Target, a response regulator transcription factor from Cephaloticoccus sp. (possibly one domain of it): MLSFGSESKSVAAPATLAPTMSWRDFSASAAINAPLLEKLSPAEQAVALQLAQGLSNAEIARVLGKSKFTVKSQVSSILIKLGVASRTKLIVLLR

Starting design, an 88-residue minibinder: SIERAARDLMAALDESEDDRLVHLFFLHILASLDERDARRFGRLFRRLKRRASRRTRRRIRRLWRRVRDFGDDSEDERIFRAFLREAR

In silico complex, binder last:
């Protein structure tokens, strides 16, 4: 659950949690959080870049010439190294 | 708000030709939700889906398949399942 703003009244919406950004704002951005990639091994960086494109483990395995098991293991390692709980949260952090 | 997120996702499905980008946006929404909010999001989205065009309904079905394939890990599965159960 995400929390935004302060309890002091401002434009921020303290009473209701909102999803992150609007479709308009999201569609205007394509930036990758490149500094986070520096924490990863080169093999993990390749996987993370494919994750940021929304690819499944099967798709990543095919693109990178790896087994799905290897990709799953590398995704797990990336989650640990970056301190995120899930694949979707990882995608939000990277993109 | 969760209601705005449902409307934004529907607008993206109606207006954008970029299925990959709409998929990523959907993942961003789901990533912000716990299981309870995912169920509520699903109920709101189902309400909007009832009025959607046939084209948009087909795109929604493709989106559901893609999300299932993407979240083949247990951490995301609980959230995806909670949403999909309500949004059917």
């Amino acid at each position: 659950m995400l929390s935004f703003g302060s309890e002091s009244k401002s434009v921020a919406a303290p009473a209701t949690l909102a999803p992150t950004m609007s479709w308009r704002d999201f569609s205007a951005s394509a930036a990758i959080n490149a500094p986070l990639l520096e924490k990863l091994s080169p093999a993990e960086q390749a996987v993370a870049l494919q994750l940021a494109q929304g690819l499944s483990n099967a798709e990543i395995a095919r693109v990178l010439g790896k087994s799905k098991f290897t990709v799953k293991s590398q995704v797990s390692s990336i989650l640990i190294k970056l301190g995120v709980a899930s694949r979707t949260k990882l995608i939000v952090l990277l993109r | 708000s969760i209601e705005r997120a449902a409307r934004d996702l529907m607008a993206a499905l109606d207006e954008s030709e970029d299925d990959r980008l709409v998929h990523l946006f959907f993942l961003h929404i789901l990533a912000s939700l716990d299981e309870r909010d995912a169920r509520r999001f699903g109920r709101l989205f189902r309400r909007l889906k009832r009025r959607a065009s046939r084209r948009t309904r087909r795109r929604i079905r493709r989106l559901w398949r893609r999300v299932r394939d993407f979240g083949d890990d247990s951490e995301d599965e609980r959230i995806f399942r909670a949403f999909l159960r309500e949004a059917r």

The site ran from a stretch around target Trp23 and Phe26, past Gln53 to Asn57, to Ser86 through Arg95. Binder helices 1 and 2 lay against Trp23, with helix 2 also covering Phe26, while helices 4 and 5 reached target Leu55, Arg87 and Thr88. All structures and binding effects here were computed, and none was measured. Each step made swaps in the template, meaning the best binder so far, and was compared with it.

The first step, D8I+L24F+H28S, seemed to diminish predicted affinity sharply. Binder Asp8 had hydrogen-bonded to the backbone of target Trp23, while Leu24 and His28 lay against target Phe26 and Arg95. Isoleucine cannot make that bond and serine offers little packing surface, but the variant could not be placed reliably, so the cause stayed open.

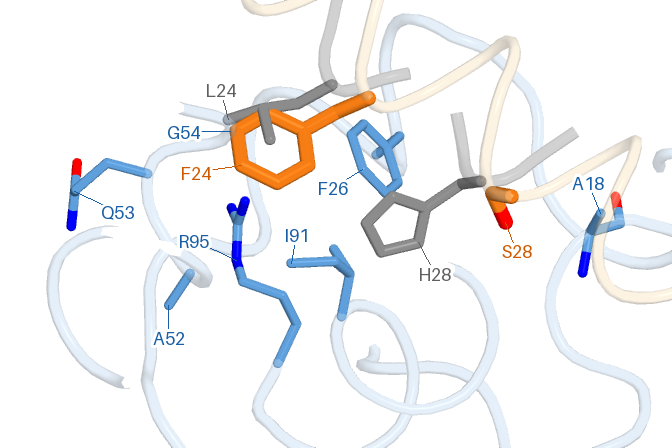
L24F and H28S near target Phe26, Gln53 and Arg95, with old side chains gray, new ones orange and target residues blue. Only one of the repeated predictions is pictured each time, with dashes for its possible hydrogen bonds; the text goes by what most predictions agree on, which may be fewer bonds.

Per the model, F25A+L27E+F70H probably lowered affinity a great deal. Binder Phe25 had rested on target Ser22, Trp23 and Phe26, and Phe70 on target Gly54, Leu55, Arg87 and Ile91, whereas Leu27 only grazed target Thr88. No dependable complex emerged, plausibly because hydrophobic packing was stripped from both patches.

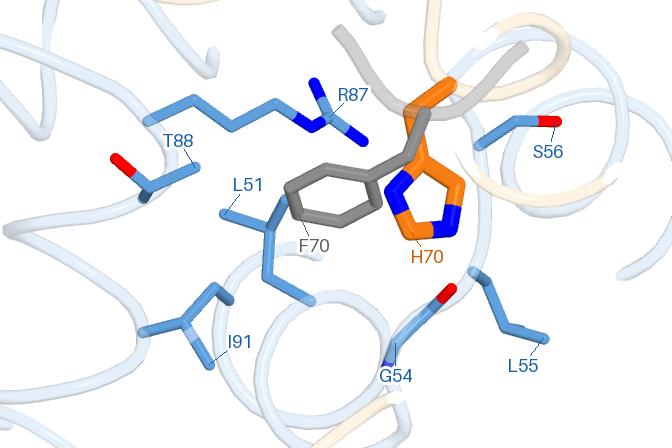
F70H laid onto the earlier design's pose, near target Leu55, Arg87 and Ile91.

A5Q: no real change in predicted binding. Alanine's packing on target Pro19 gave way to a glutamine hydrogen bond with target Thr20, which binder Ser32 also bonded. It was apparently an even trade, and the template stayed.

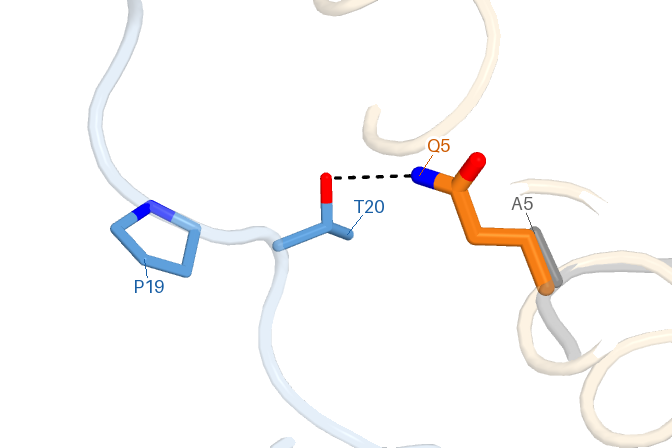
A5Q beside target Pro19 and Thr20.

In the I2K+L24Y+F70Y variant, predicted recognition of the target was poorer than the template's. Binder position 2 stayed clear of the interface. Tyr24 hydrogen-bonded to the backbone of target Ile91, and Tyr70 bonded to target Arg87 but no longer packed on Ile91. Binder Ala31 also lost its backbone bond to target Lys89. The new polar contacts may not have repaid the cost of burying hydroxyls.

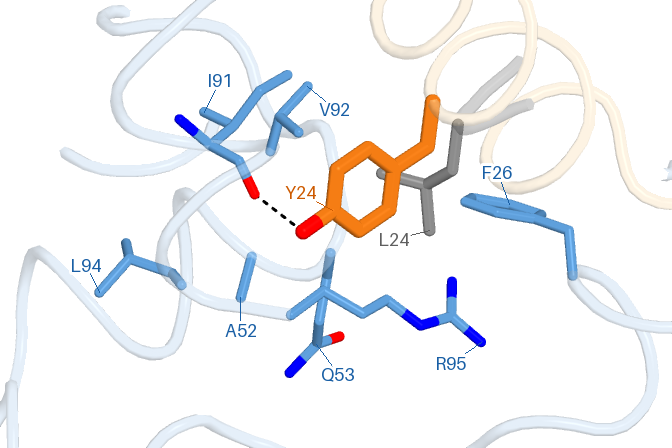
L24Y among target Phe26, Gln53, Ile91 and Arg95.

A5Q+A11L+W64F seemed to enhance affinity in the model and became the template. Binder Gln5 again bonded to target Thr20, Leu11 reached target Trp23 where alanine had fallen short, and position 64 stayed off the target. Since A5Q alone had been neutral, extra hydrophobic cover on the tryptophan is an attractive explanation, though Leu11 was never tried alone.

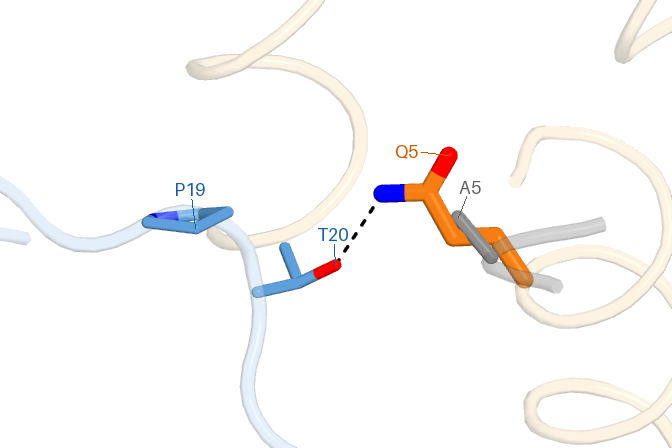
A5Q with target Pro19 and Thr20.

According to the model, F25M probably cost much of the affinity. Methionine still touched target Trp23 and Phe26 but lost Ser22, and binder Gln5 and Asp8 let go of target Thr20 and Trp23 respectively. A flexible chain seemed a poor stand-in for a flat ring, which may also have steadied the neighboring contacts.

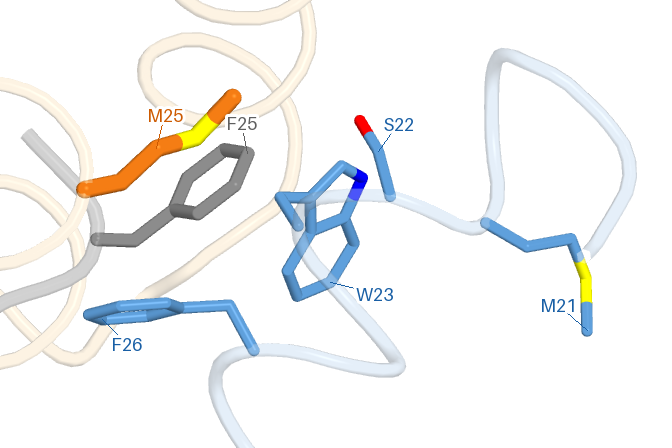
F25M beside target Ser22, Trp23 and Phe26.

R4T+L24F+F25Y: a worse predicted binder. Binder position 4 gave up a hydrogen bond to the backbone of target Thr20, and Phe24 traded target Gln53 for Ala52, Ile91 and Arg95. Tyr25 kept the ring's packing and added bonds to the backbone of target Met21 and Trp23. The contacts alone did not account for the decline.

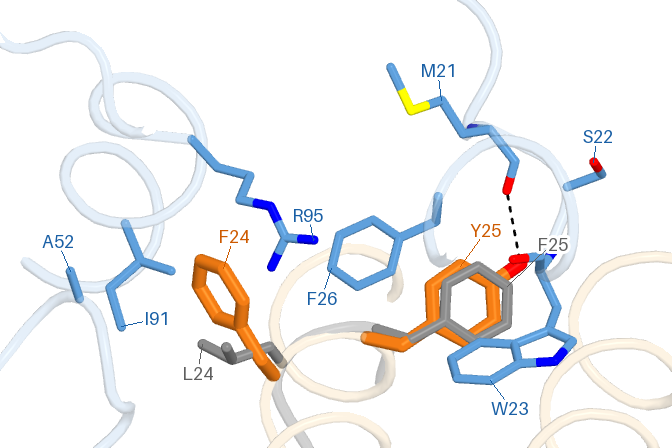
L24F and F25Y near target Met21, Trp23, Phe26 and Ile91.

In the S74A variant, computed recognition improved, and the swap was carried forward. Neither residue held a contact with the target, but nearby binder Asp72 gained a salt bridge to target Lys72, and Asp73 a hydrogen bond to the backbone of target Arg87. Alanine favors helices, so it may have firmed up helix 5 and positioned the preceding loop.

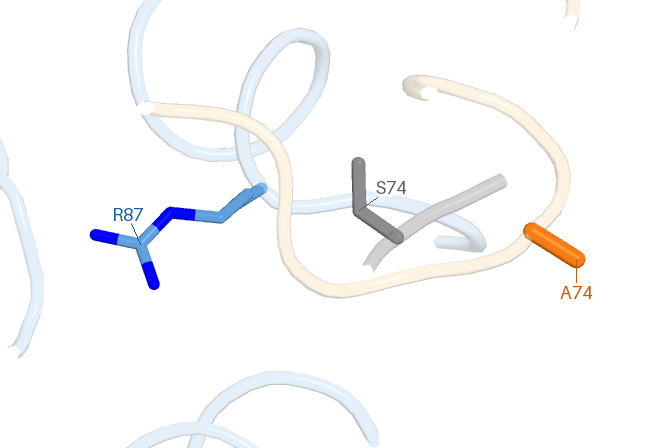
S74A near target Arg87.

F25M, repeated on this template, seemed to diminish predicted affinity severely. This time methionine kept none of the ring's contacts with target Ser22, Trp23 and Phe26, and binder Asp8 again came off Trp23. That strengthened the case for the ring as an anchor.

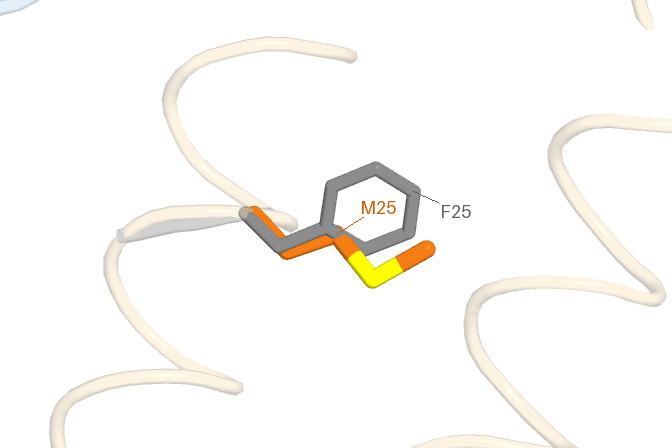
F25M with the old binder laid onto the new pose and no target residue near enough to draw.

Per the model, Q5N probably left affinity about where it was, and it was not kept. Binder Gln5 had no lasting contact in this template, and the shorter asparagine only brushed target Thr20, so little seemed to be at stake.

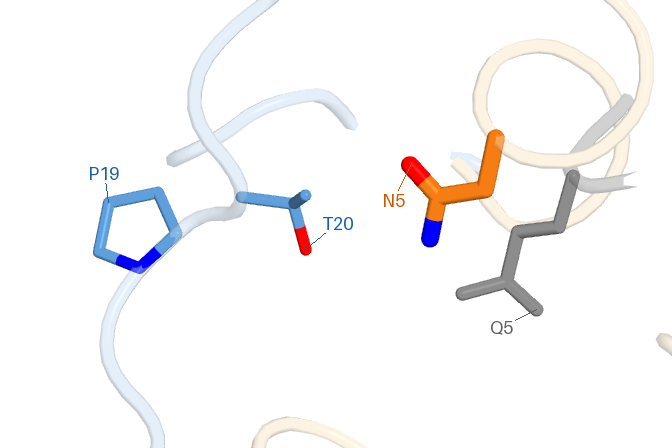
Q5N near target Pro19 and Thr20.

D72E: essentially unchanged predicted binding, so aspartate stayed. The longer glutamate packed on target Asn57 and Arg87 but lost the hydrogen bond to Asn57 and the salt bridge to target Lys72. Those links were apparently dispensable, which also argues against that bridge explaining the S74A gain.

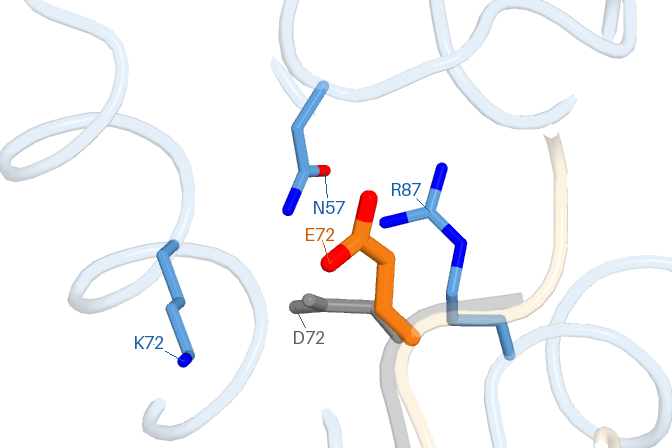
D72E among target Asn57, Lys72 and Arg87.

With R7E+D14E+G71L, modelled recognition was better than the template's, and all three swaps were adopted. Binder positions 7 and 14 stayed off the target, and Leu71 only skimmed target Arg87 and Thr88. Binder Asp8 added packing on target Ser22, while salt bridges to target Glu59 and Lys89 disappeared. Replacing glycine may have stiffened the loop, but the contacts offered no clear explanation.

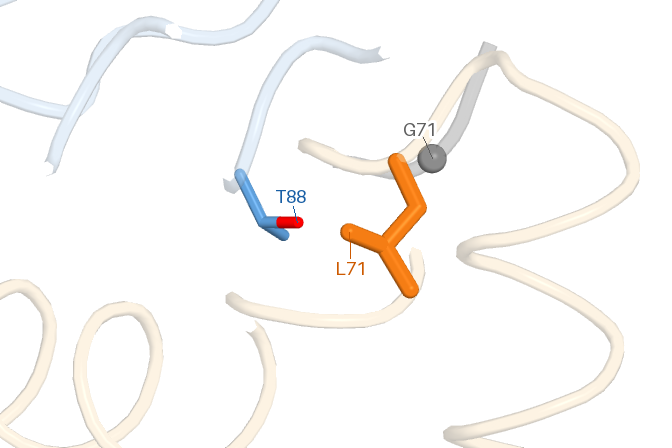
G71L beside target Thr88.

F25L+H28F+D69T seemed to weaken binding in the model. Binder Phe28 kept histidine's contacts with target Phe26, Ile91, Val92 and Arg95, and position 69 still just grazed target Ser56. Leu25 held only target Phe26, and binder Asp8 lost its bond to target Trp23. That echoed the methionine results, making position 25 the main suspect.

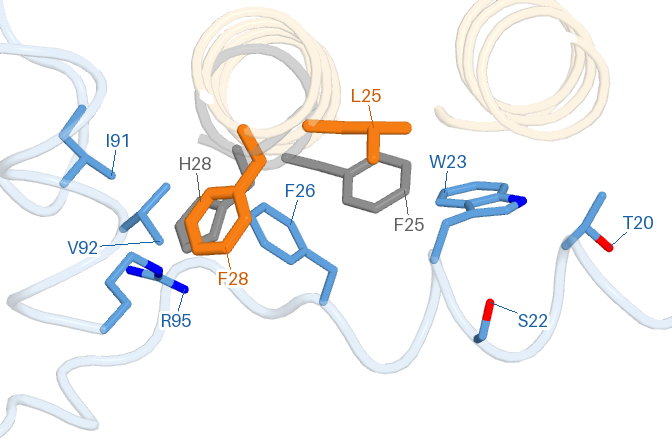
H28F and F25L near target Trp23, Phe26, Val92 and Arg95.

By the model's estimate, L24I probably made little difference to affinity, and leucine was retained. Isoleucine kept target Phe26 and Gln53 and added Arg95. Binder Leu27 picked up target Ile91, while Arg20 lost its hydrogen bond to target Gln53. An aliphatic side chain of the same size appeared to serve equally well.

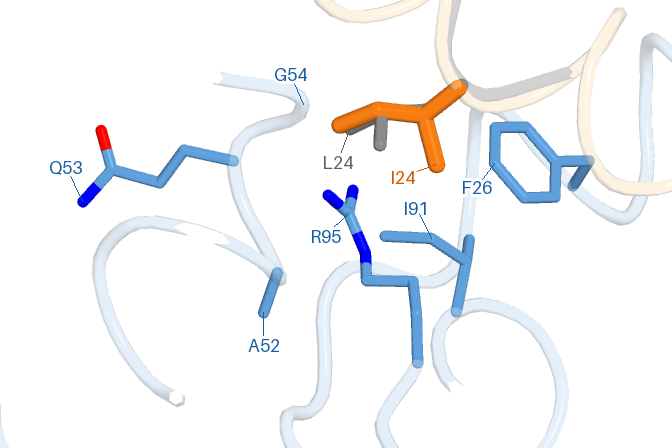
L24I among target Phe26, Gln53 and Arg95.

L24V+D69T+D73M: weaker expected binding. Binder Val24 still packed on target Phe26 and Gln53, adding Ile91 and Arg95, but Arg20 moved off Gln53 and Thr69 drew away from target Ser56. Met73 kept target Ser86 yet could not replace aspartate's hydrogen bond to the Arg87 backbone. Any of these shifts could have contributed.

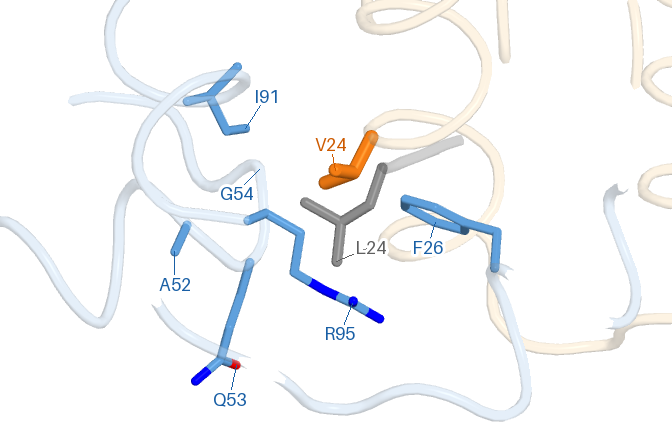
L24V among target Phe26, Gln53, Ile91 and Arg95.

In the F25T+D69T+D72E variant, predicted recognition fell far below the template's. Binder Thr25 bonded to target Ser27 but gave up the packing on Ser22, Trp23 and Phe26. Glu72 kept only target Arg87, and position 69 remained marginal. As D72E alone had been tolerated, the missing ring was the likeliest cause.

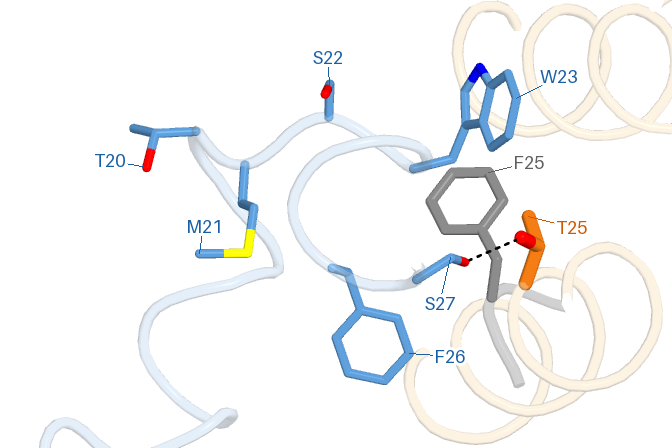
F25T near target Trp23, Phe26 and Ser27.

F70D+D73N+D76G seemed to cut computed affinity drastically. Binder Asp70 formed a salt bridge with target Arg87 but abandoned Leu51, Gly54, Leu55 and Ile91. Asn73 lost contact, and Gly76 erased the hydrogen bonds to target Ser86, Arg87 and Thr88. The new charge pair evidently could not offset losing both hydrophobic packing and that network.

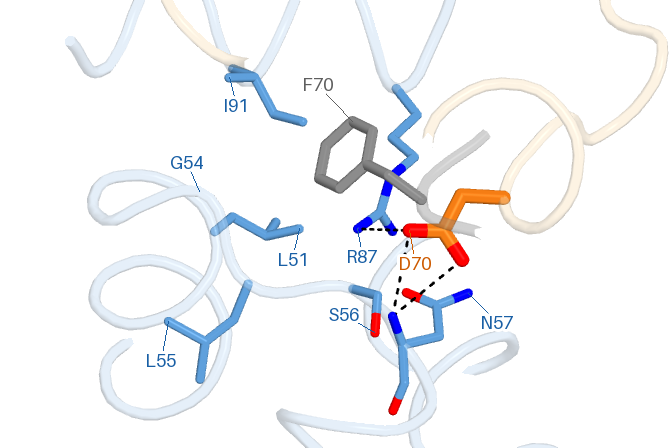
F70D near target Leu55, Asn57, Arg87 and Ile91.

Per the model, D73Y probably lowered affinity steeply. Aspartate had packed on target Ser86 and bonded to the Arg87 backbone, and tyrosine did neither. Binder Phe70 also lost target Leu51, and Asp72 its salt bridge. A small carboxylate suits an exposed backbone NH, and the bulky ring may have unsettled the whole loop.

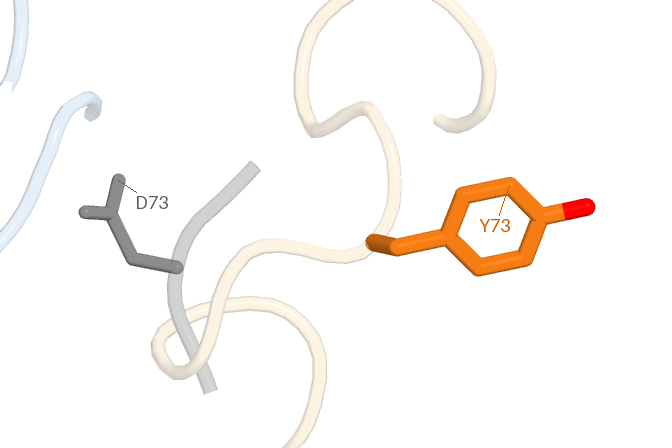
D73Y with the old binder laid onto the new pose and no target residue within drawing range.

E15H+F70L+L71R: a much worse predicted binder. Binder positions 15 and 71 lost faint contacts with the target. Leu70 touched only target Ser56, leaving the patch phenylalanine had filled, and binder His23 lost its bond to the backbone of target Gly54. Hydrophobicity alone may not suffice at 70, although the other swaps cloud that reading.

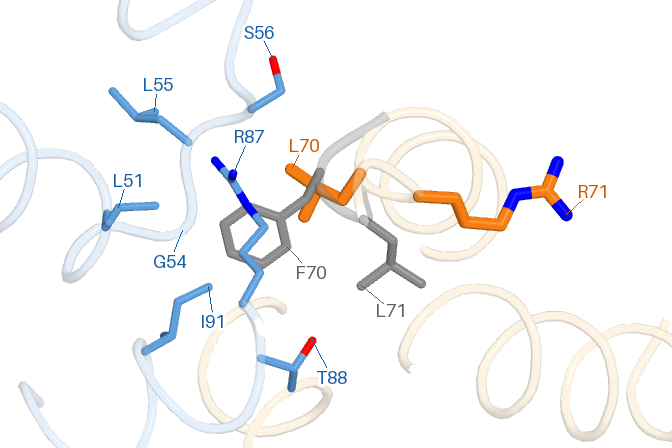
F70L and L71R near target Leu55, Ser56, Arg87 and Ile91.

The best design overall carried A5Q+R7E+A11L+D14E+W64F+G71L+S74A, and was predicted to bind far better than the start, with a confidently modelled interface: SIERQAEDLMLALEESEDDRLVHLFFLHILASLDERDARRFGRLFRRLKRRASRRTRRRIRRLFRRVRDFLDDAEDERIFRAFLREAR

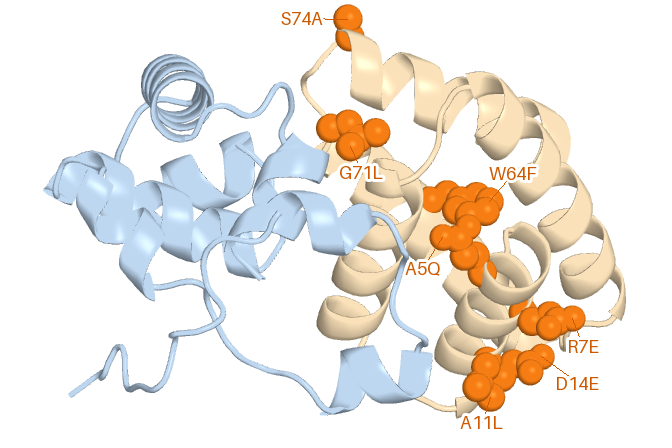
The final complex, target pale blue and binder pale orange, with side chains that differ from the start as orange spheres.

For this target, the predictions favor two aromatic anchors on the binder: Phe25 against target Trp23 and Phe26, and Phe70 against target Leu51, Leu55, Arg87 and Ile91. Every variant replacing either fared worse, though only F25M was tested alone. Around target Trp23 they favor hydrophobic cover from binder Leu11, Ala12 and Leu21, with Asp8 bonding to its backbone. Between the anchors, leucine or isoleucine suited binder position 24, with His28 packed alongside.

At target Ser86 to Thr88, the predictions favor short hydrogen-bond acceptors, namely binder Asp73 and Asp76, supported by alanine at 74. Binder positions 5 and 72 tolerated the modest changes tried. They argue against bulk at 73, against giving up either anchor's packing for a polar contact and, less certainly, against aromatics at 24.